Student: The target is an acetyltransferase from Lactobacillaceae: MGFQYEPGRYFKNDAAGRLIAEITFQELHDGTVYAIDHTFVRDDHRGEGIASQLVKAVIQRAQASNVKIMPICSYAKSFFQRKPEYQGLLAK

The starting binder is a nanobody: EVQLVESGGGLVQPGRSLTLSCAASGFTVSERLMGWYRQAPGKQRELVAAIFETYMTYADSVKGRFTISRDNAKNSIYLQMNSLRPEDTALYYCAAYDPAVRRNYWGQGTQVTVSS

Predicted structure:
């Protein structure tokens, strides 16, 4: 919701074109695994749930394509630890 | 300086096994996304297997036959290749992902040739 997409990335810019938030992921094994390797939220938007929304955007894409997730970055690891309903998407 | 040195390649008959090794220096393998890639003549380099912490992933073409592993004491990763097929013939590369620049560091590669 409100994020722009390009292959391996969801992001959002402010009105001046400066980055507010992004998540990147490598599409491993020809796109059968997403390795979430970077999550960023600018300090003035921290604590607003944006990082959670970014991970959920990647999850929705993974679910639509029957893709598993490897959470590399610290935020993504914590997200899946806190949310058992999504753990079935984890690469083993 | 990051270095990755692969070894263990060779010429083997179909159905046999090989173990590839990758010794790393300049970083700790347990802290990085590590992978084995391969490149057959005339083809693009492809990821074969990757390991990060307890997560391991494999290309469909090798699942059930290849196993990636890590030895933290030797700062090394391995690829156990069982039931080798002629289509596994390729130059095999160890890779270490650097999250600061979002790029892989690569070794020089070790050749695996599966032929009668």
């Amino acid at each position: 919701m409100g994020f722009q997409y390009e292959p391996g990335r969801y992001f959002k810019n402010d009105a001046a074109g400066r980055l507010i938030a992004e998540i990147t992921f490598q599409e491993l094994h020809d796109g059968t695994v997403y390795a979430i390797d970077h999550t960023f939220v600018r300090d003035d938007h921290r604590g607003e749930g944006i990082a959670s929304q970014l991970v959920k955007a990647v999850i929705q894409r993974a679910q639509a394509s029957n893709v598993k997730i490897m959470p590399i970055c610290s935020y993504a690891k914590s997200f899946f630890q806190r949310k058992p309903e999504y753990q079935g998407l984890l690469a083993k | 300086e990051v270095q990755l040195v692969e070894s263990g390649g060779g010429l083997v008959q179909p159905g046999r096994s090989l173990t590839l090794s990758c010794a790393a220096s300049g970083f700790t393998v347990s802290e990085r996304l590590m992978g084995w890639y391969r490149q057959a003549p005339g083809k693009q380099r492809e990821l074969v297997a990757a390991i990060f912490e307890t997560y391991m992933t494999y290309a469909d073409s090798v699942k059930g036959r290849f196993t990636i592993s890590r030895d933290n004491a030797k700062n090394s990763i391995y690829l156990q290749m069982n039931s080798l097929r002629p289509e596994d013939t390729a130059l095999y590369y160890c890779a270490a992902y650097d999250p600061a620049v979002r790029r892989n560091y690569w070794g020089q590669g070790t050749q695996v040739t599966v032929s009668s």

Where do they meet?

Tutor: Binder Leu33, Phe52 and Tyr55 cover a hydrophobic patch at target Met70, Pro71 and Ile72. Binder Thr57 and Tyr97 hydrogen-bond to target His29 and Asp37, respectively, while binder Glu53 and Arg102 form salt bridges with target Lys77 and Glu22. Numbering is sequential along each chain, not by antibody convention. The structures are modeled, and every binding verdict is predicted from them, not measured.

Student: Each round alters the parent, the best binder so far. Does leucine in place of Phe52 compromise recognition?

Tutor: Yes, predicted recognition suffers badly. Phe52 rests against target Ile72, and with leucine no reliable pose emerges. Hydrophobicity alone seems insufficient here.

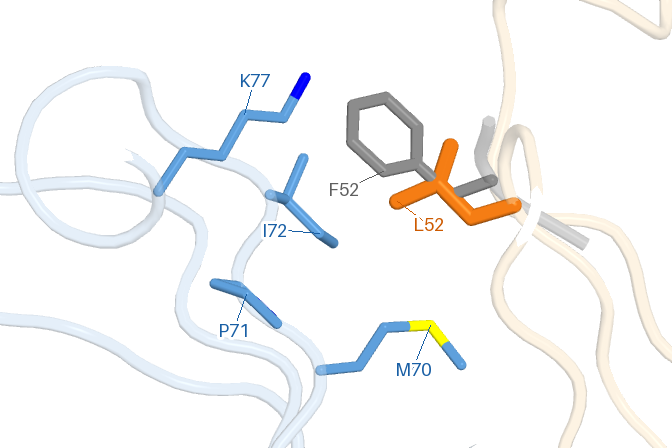
Leucine (orange) in place of Phe52 (gray), with target Met70, Pro71, Ile72 and Lys77 in blue. Only one of the repeated predictions is pictured each time, with dashes for its possible hydrogen bonds; the discussion ignores those that don't recur across predictions.

Student: Any benefit from that swap together with serine in place of Tyr58?

Tutor: None, it's a large predicted liability. Tyr58 only grazes target His29, and again the binder has no convincing placement. The leucine is enough to explain that.

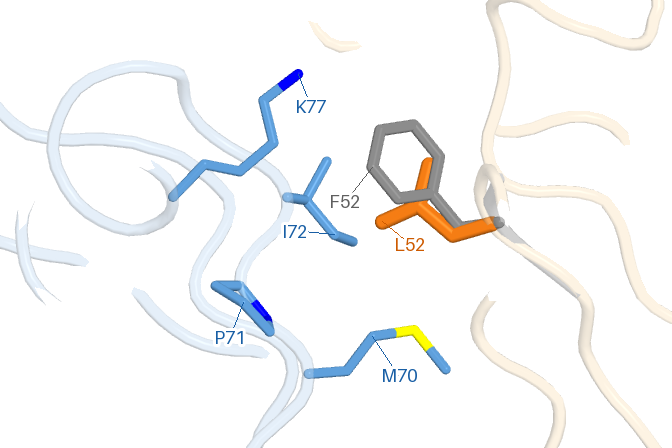
Leucine in place of Phe52, overlaid on the parent's pose near target Met70 and Ile72.

Student: Tell me what phenylalanine in place of Tyr97 does to affinity.

Tutor: It raises predicted affinity, making this the new parent. The ring still lies against target Gln26 and Asp37, but the hydrogen bond to Asp37 goes. Perhaps that bond doesn't repay the cost of stripping water from the hydroxyl.

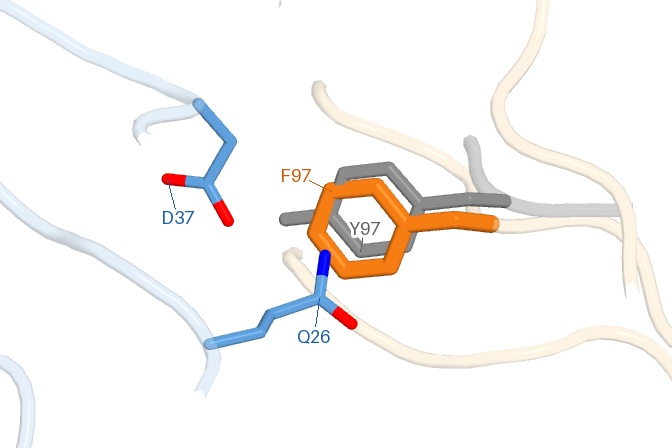
Phenylalanine in place of Tyr97, beside target Gln26 and Asp37.

Student: Would you keep aspartate in place of Glu53 with histidine in place of Arg102?

Tutor: Drop them; modeled binding falls sharply. In this parent, Glu53 pairs with target Lys77, while Arg102 merely brushes target Thr24, Asp37 and His38. The variant has no dependable pose. Both replacements are shorter, so reach may matter.

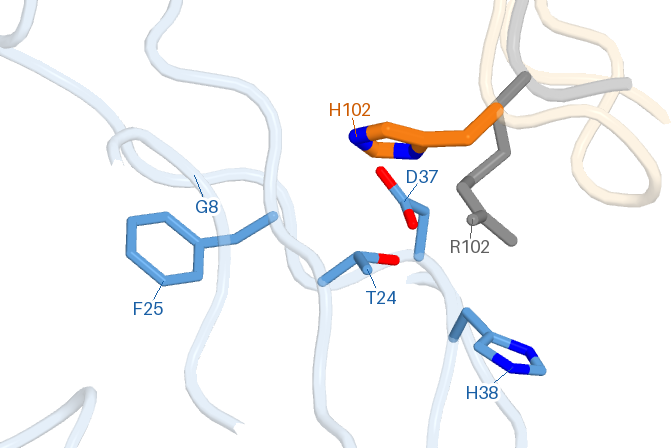
Histidine in place of Arg102, near target Thr24, Asp37 and His38.

Student: What's the expected outcome of tyrosine in place of Ala59?

Tutor: Binding is likely impaired relative to the parent. The backbone hydrogen bond to target His29 stays, and the ring adds packing there, so the contacts don't explain the loss.

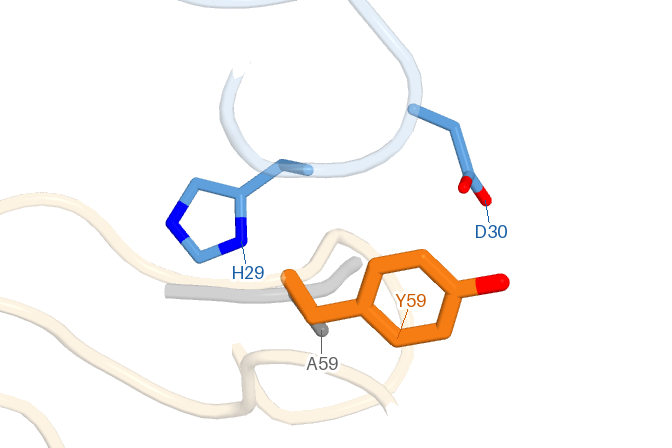
Tyrosine in place of Ala59, beside target His29 and Asp30.

Student: Does arginine in place of both Phe52 and Tyr55 compromise recognition?

Tutor: Yes, severely, by prediction. The rings cover target Ile72, Met70, Pro71 and Leu90, and without them no credible complex appears. Charged side chains probably suit this greasy surface poorly.

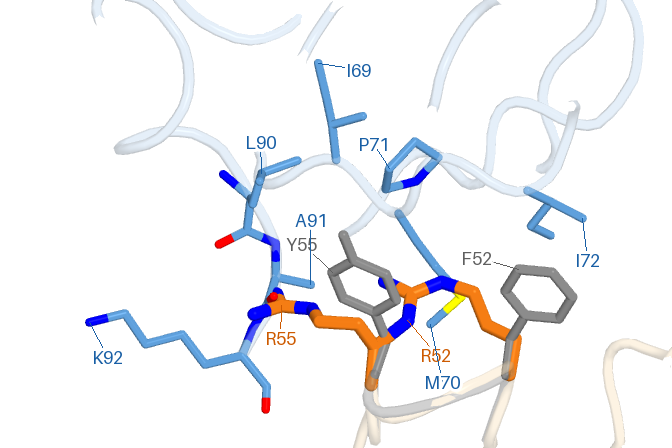
Arginines in place of Phe52 and Tyr55, overlaid on the parent's pose near target Met70, Ile72 and Leu90.

Student: Any benefit from histidine in place of Arg102 by itself?

Tutor: None, it's a major computed liability. Arginine's light touch on target Thr24, Asp37 and His38 hardly explains why the pose becomes unreliable. Its length and charge may suit this acidic neighborhood. This swap could also account for the earlier paired loss, leaving Asp53 unjudged.

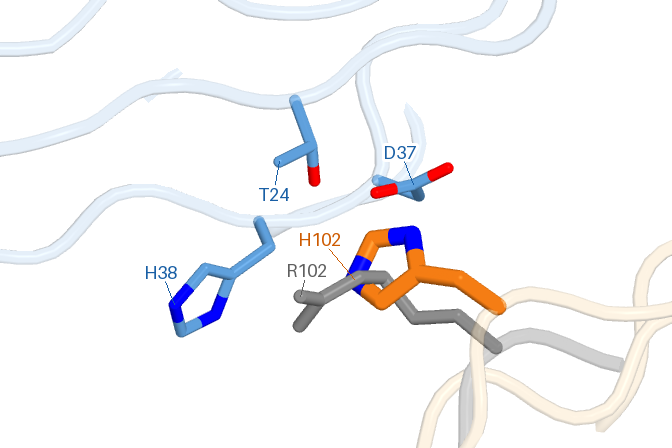
Histidine in place of Arg102, with target Thr24, Asp37 and His38.

Student: What does tryptophan in place of Met56 do to affinity?

Tutor: It leaves predicted affinity about unchanged, so the parent stays. Tryptophan leans on target Lys92, which methionine scarcely reaches. Binder Arg102 regains its salt bridge to target Glu22, but binder Thr57 loses its packing against target Val33. These changes may cancel.

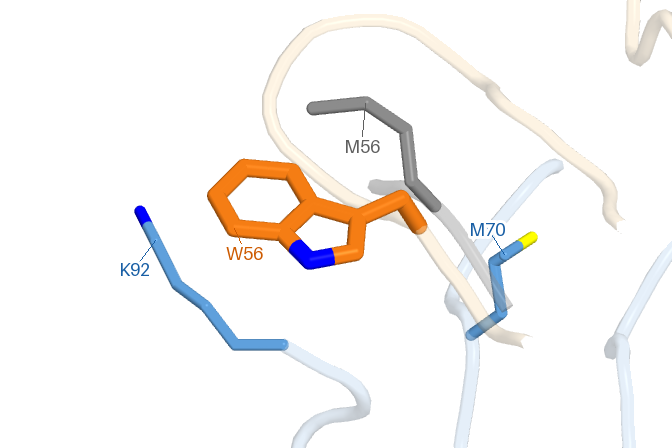
Tryptophan in place of Met56, near target Met70 and Lys92.

Student: Would you keep or drop phenylalanine in place of Arg32?

Tutor: Keep it as the new parent; modeled binding improves. Neither residue contacts the target consistently. Binder Pro99 now meets target Ile72, while binder Phe97 leaves target Gln26, suggesting an indirect effect through the loops.

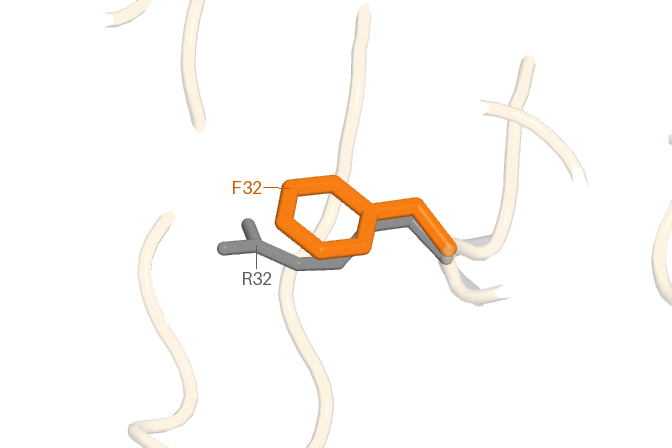
Phenylalanine in place of Arg32, with no target residue close enough to draw.

Student: Report the expected outcome of serine in place of Tyr58 alone.

Tutor: Likely comparable to the parent, which stays. The hydrogen bond to target His29 uses the binder's backbone and survives, so the ring seems dispensable.

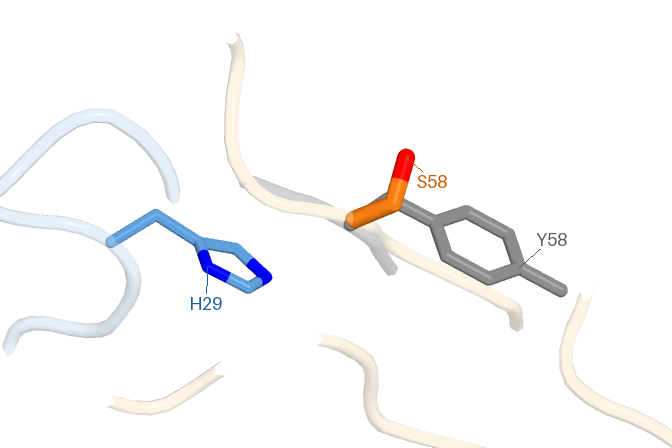
Serine in place of Tyr58, beside target His29.

Student: Does isoleucine in place of Leu33 compromise recognition?

Tutor: Yes, predicted recognition is far poorer. Leucine nestles against target Met70 and Ile72, whereas its isomer yields no trustworthy pose. Branching nearer the backbone may spoil the fit.

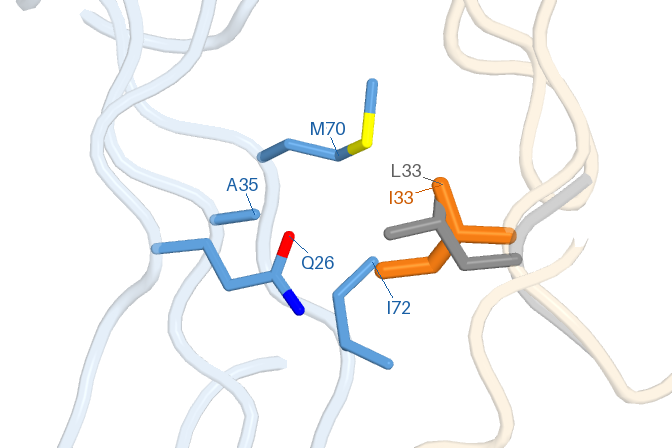
Isoleucine in place of Leu33, near target Met70 and Ile72.

Student: Any benefit from lysine in place of Arg102?

Tutor: None, it's a predicted liability. Arginine now rests on target His38, while lysine only skims target Thr24 and Asp37. Positive charge apparently isn't enough, and arginine's long reach and flat guanidinium group may both count.

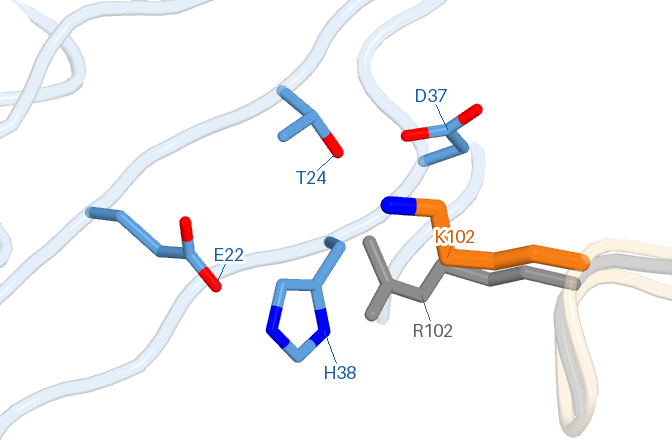
Lysine in place of Arg102, among target Glu22, Thr24, Asp37 and His38.

Student: Tell me what tryptophan in place of Phe52, plus leucine in place of Thr57, does to affinity.

Tutor: It lowers computed affinity greatly. Phe52 contacts target Ile72, and Thr57 hydrogen-bonds to target His29 while touching Val33 and Met70. The variant cannot be placed reliably. Both replacements are bulkier and leucine lacks a hydroxyl, so either could be responsible.

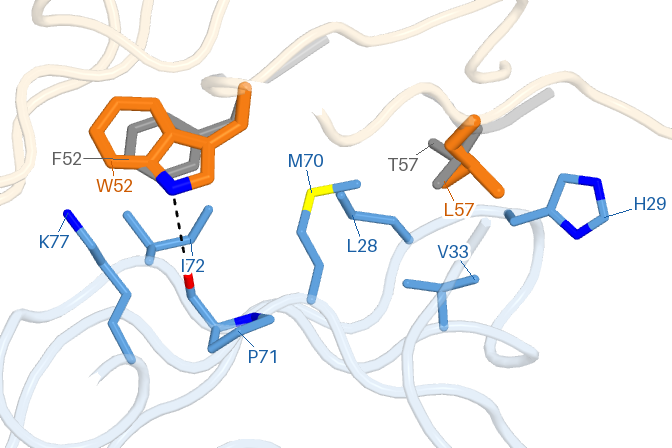
Tryptophan in place of Phe52 and leucine in place of Thr57, near target His29, Met70 and Ile72.

Student: Would you keep tryptophan in place of Glu53 with asparagine in place of Tyr58?

Tutor: Drop them; predicted binding suffers. The salt bridge to target Lys77 gives way to packing, and binder position 58 loses its backbone hydrogen bond to target His29. Since serine is tolerated at 58, I suspect the lost charge pair, but neither swap is isolated.

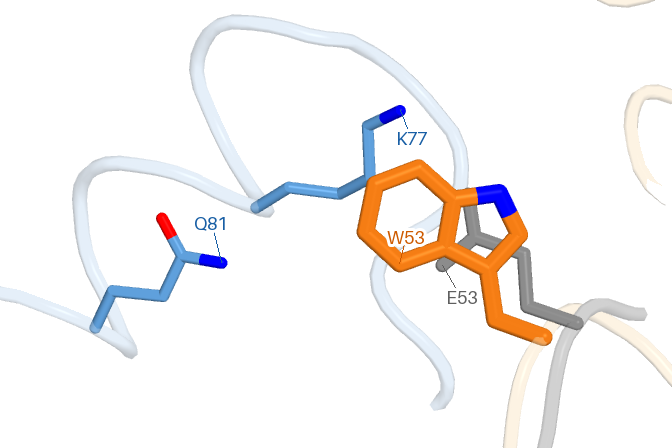
Tryptophan in place of Glu53, beside target Lys77 and Gln81.

Student: What's expected from phenylalanine in place of Tyr55 with asparagine in place of Phe97?

Tutor: Likely weaker binding than the parent's. Phe55 keeps most of its packing but loses target Ala91. Asn97 trades packing against target Asp37 for a hydrogen bond to target Gln26, and binder Arg102 leaves target His38 for a salt bridge with Asp37. The new polar contacts apparently don't compensate, though the blame can't be divided.

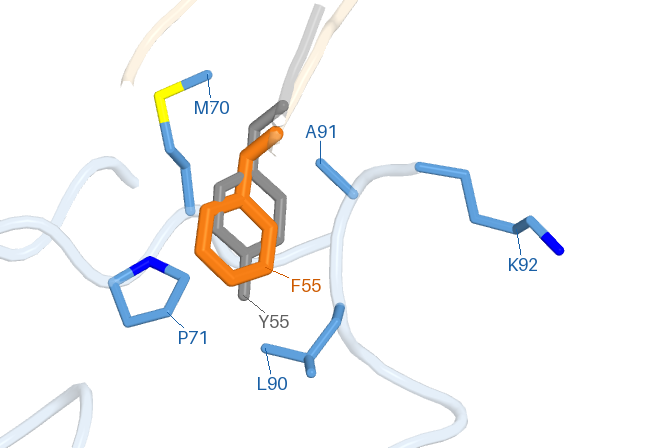
Phenylalanine in place of Tyr55, near target Met70, Pro71, Leu90 and Ala91.

Student: Does tryptophan in place of Met56, with serine in place of Thr57, compromise recognition?

Tutor: No, predicted recognition improves, and this becomes the parent. Trp56 lies against target Lys92, and its backbone hydrogen-bonds to that of target Ala91. Ser57 keeps the bond to target His29, and binder Leu47 adds a backbone bond there. Some packing is lost: binder position 57 leaves target Val33 and Met70, Leu33 leaves Met70, and Tyr55 leaves Ala91. Tryptophan alone is neutral on an earlier parent, so the smaller serine may let it settle, but serine is never tried alone.

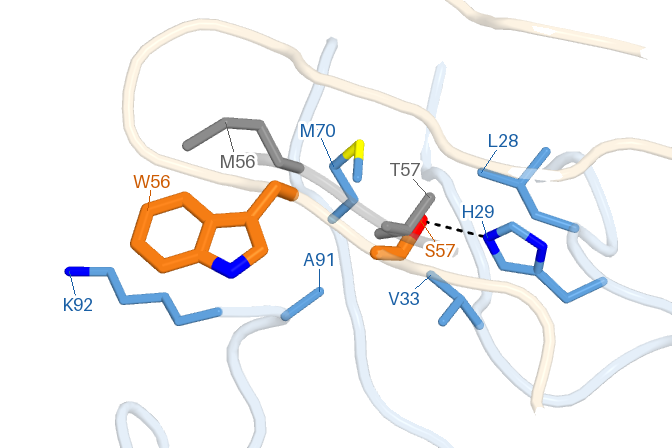
Tryptophan in place of Met56 and serine in place of Thr57, near target His29, Ala91 and Lys92.

Student: Any benefit from arginine in place of Ala50?

Tutor: None, it's a severe predicted liability. Alanine just reaches target Leu28 and Met70, and arginine leaves the pose uncertain. There is probably little room for a long, charged side chain.

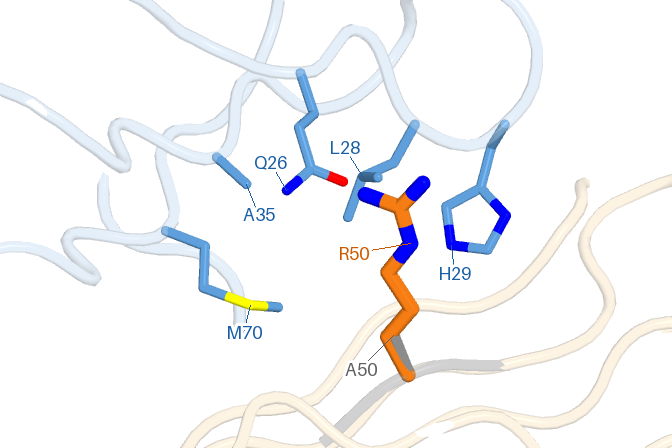
Arginine in place of Ala50, overlaid on the parent's pose near target Leu28 and Met70.

Student: Which design comes out best?

Tutor: The one carrying Phe32, Trp56, Ser57 and Phe97. Its interface is confidently modeled, and it is predicted to bind far better than the start: EVQLVESGGGLVQPGRSLTLSCAASGFTVSEFLMGWYRQAPGKQRELVAAIFETYWSYADSVKGRFTISRDNAKNSIYLQMNSLRPEDTALYYCAAFDPAVRRNYWGQGTQVTVSS

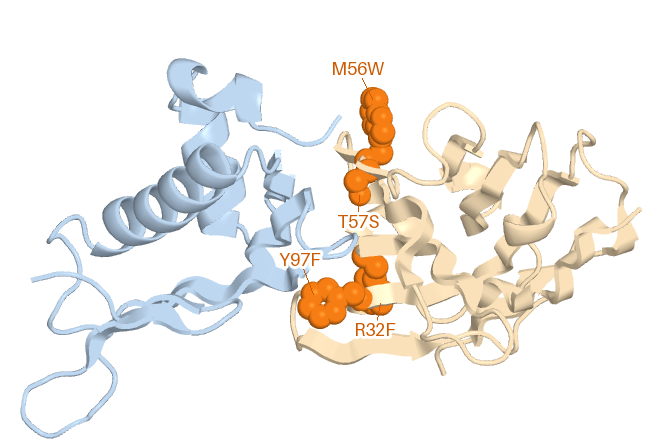
The final complex, with the target pale blue, the binder pale orange and the changed side chains as orange spheres.

Student: So what does this target want from a binder?

Tutor: The predictions favor closely fitted hydrophobic side chains over target Met70, Pro71 and Ile72: leucine at binder position 33, phenylalanine at 52 and probably an aromatic ring at 55. Around them, they favor glutamate at 53 facing target Lys77, arginine at 102 by target His38, and phenylalanine at 97 against target Asp37. Tryptophan at 56 with serine at 57 suits the span between target Lys92 and His29, and phenylalanine at 32 seems to help indirectly. Position 58 accepts either tyrosine or serine.

They disfavor arginine at the hydrophobic patch, tyrosine at 59, and even mild-looking swaps at 33, 52 and 102. An added contact does not by itself mean better predicted binding.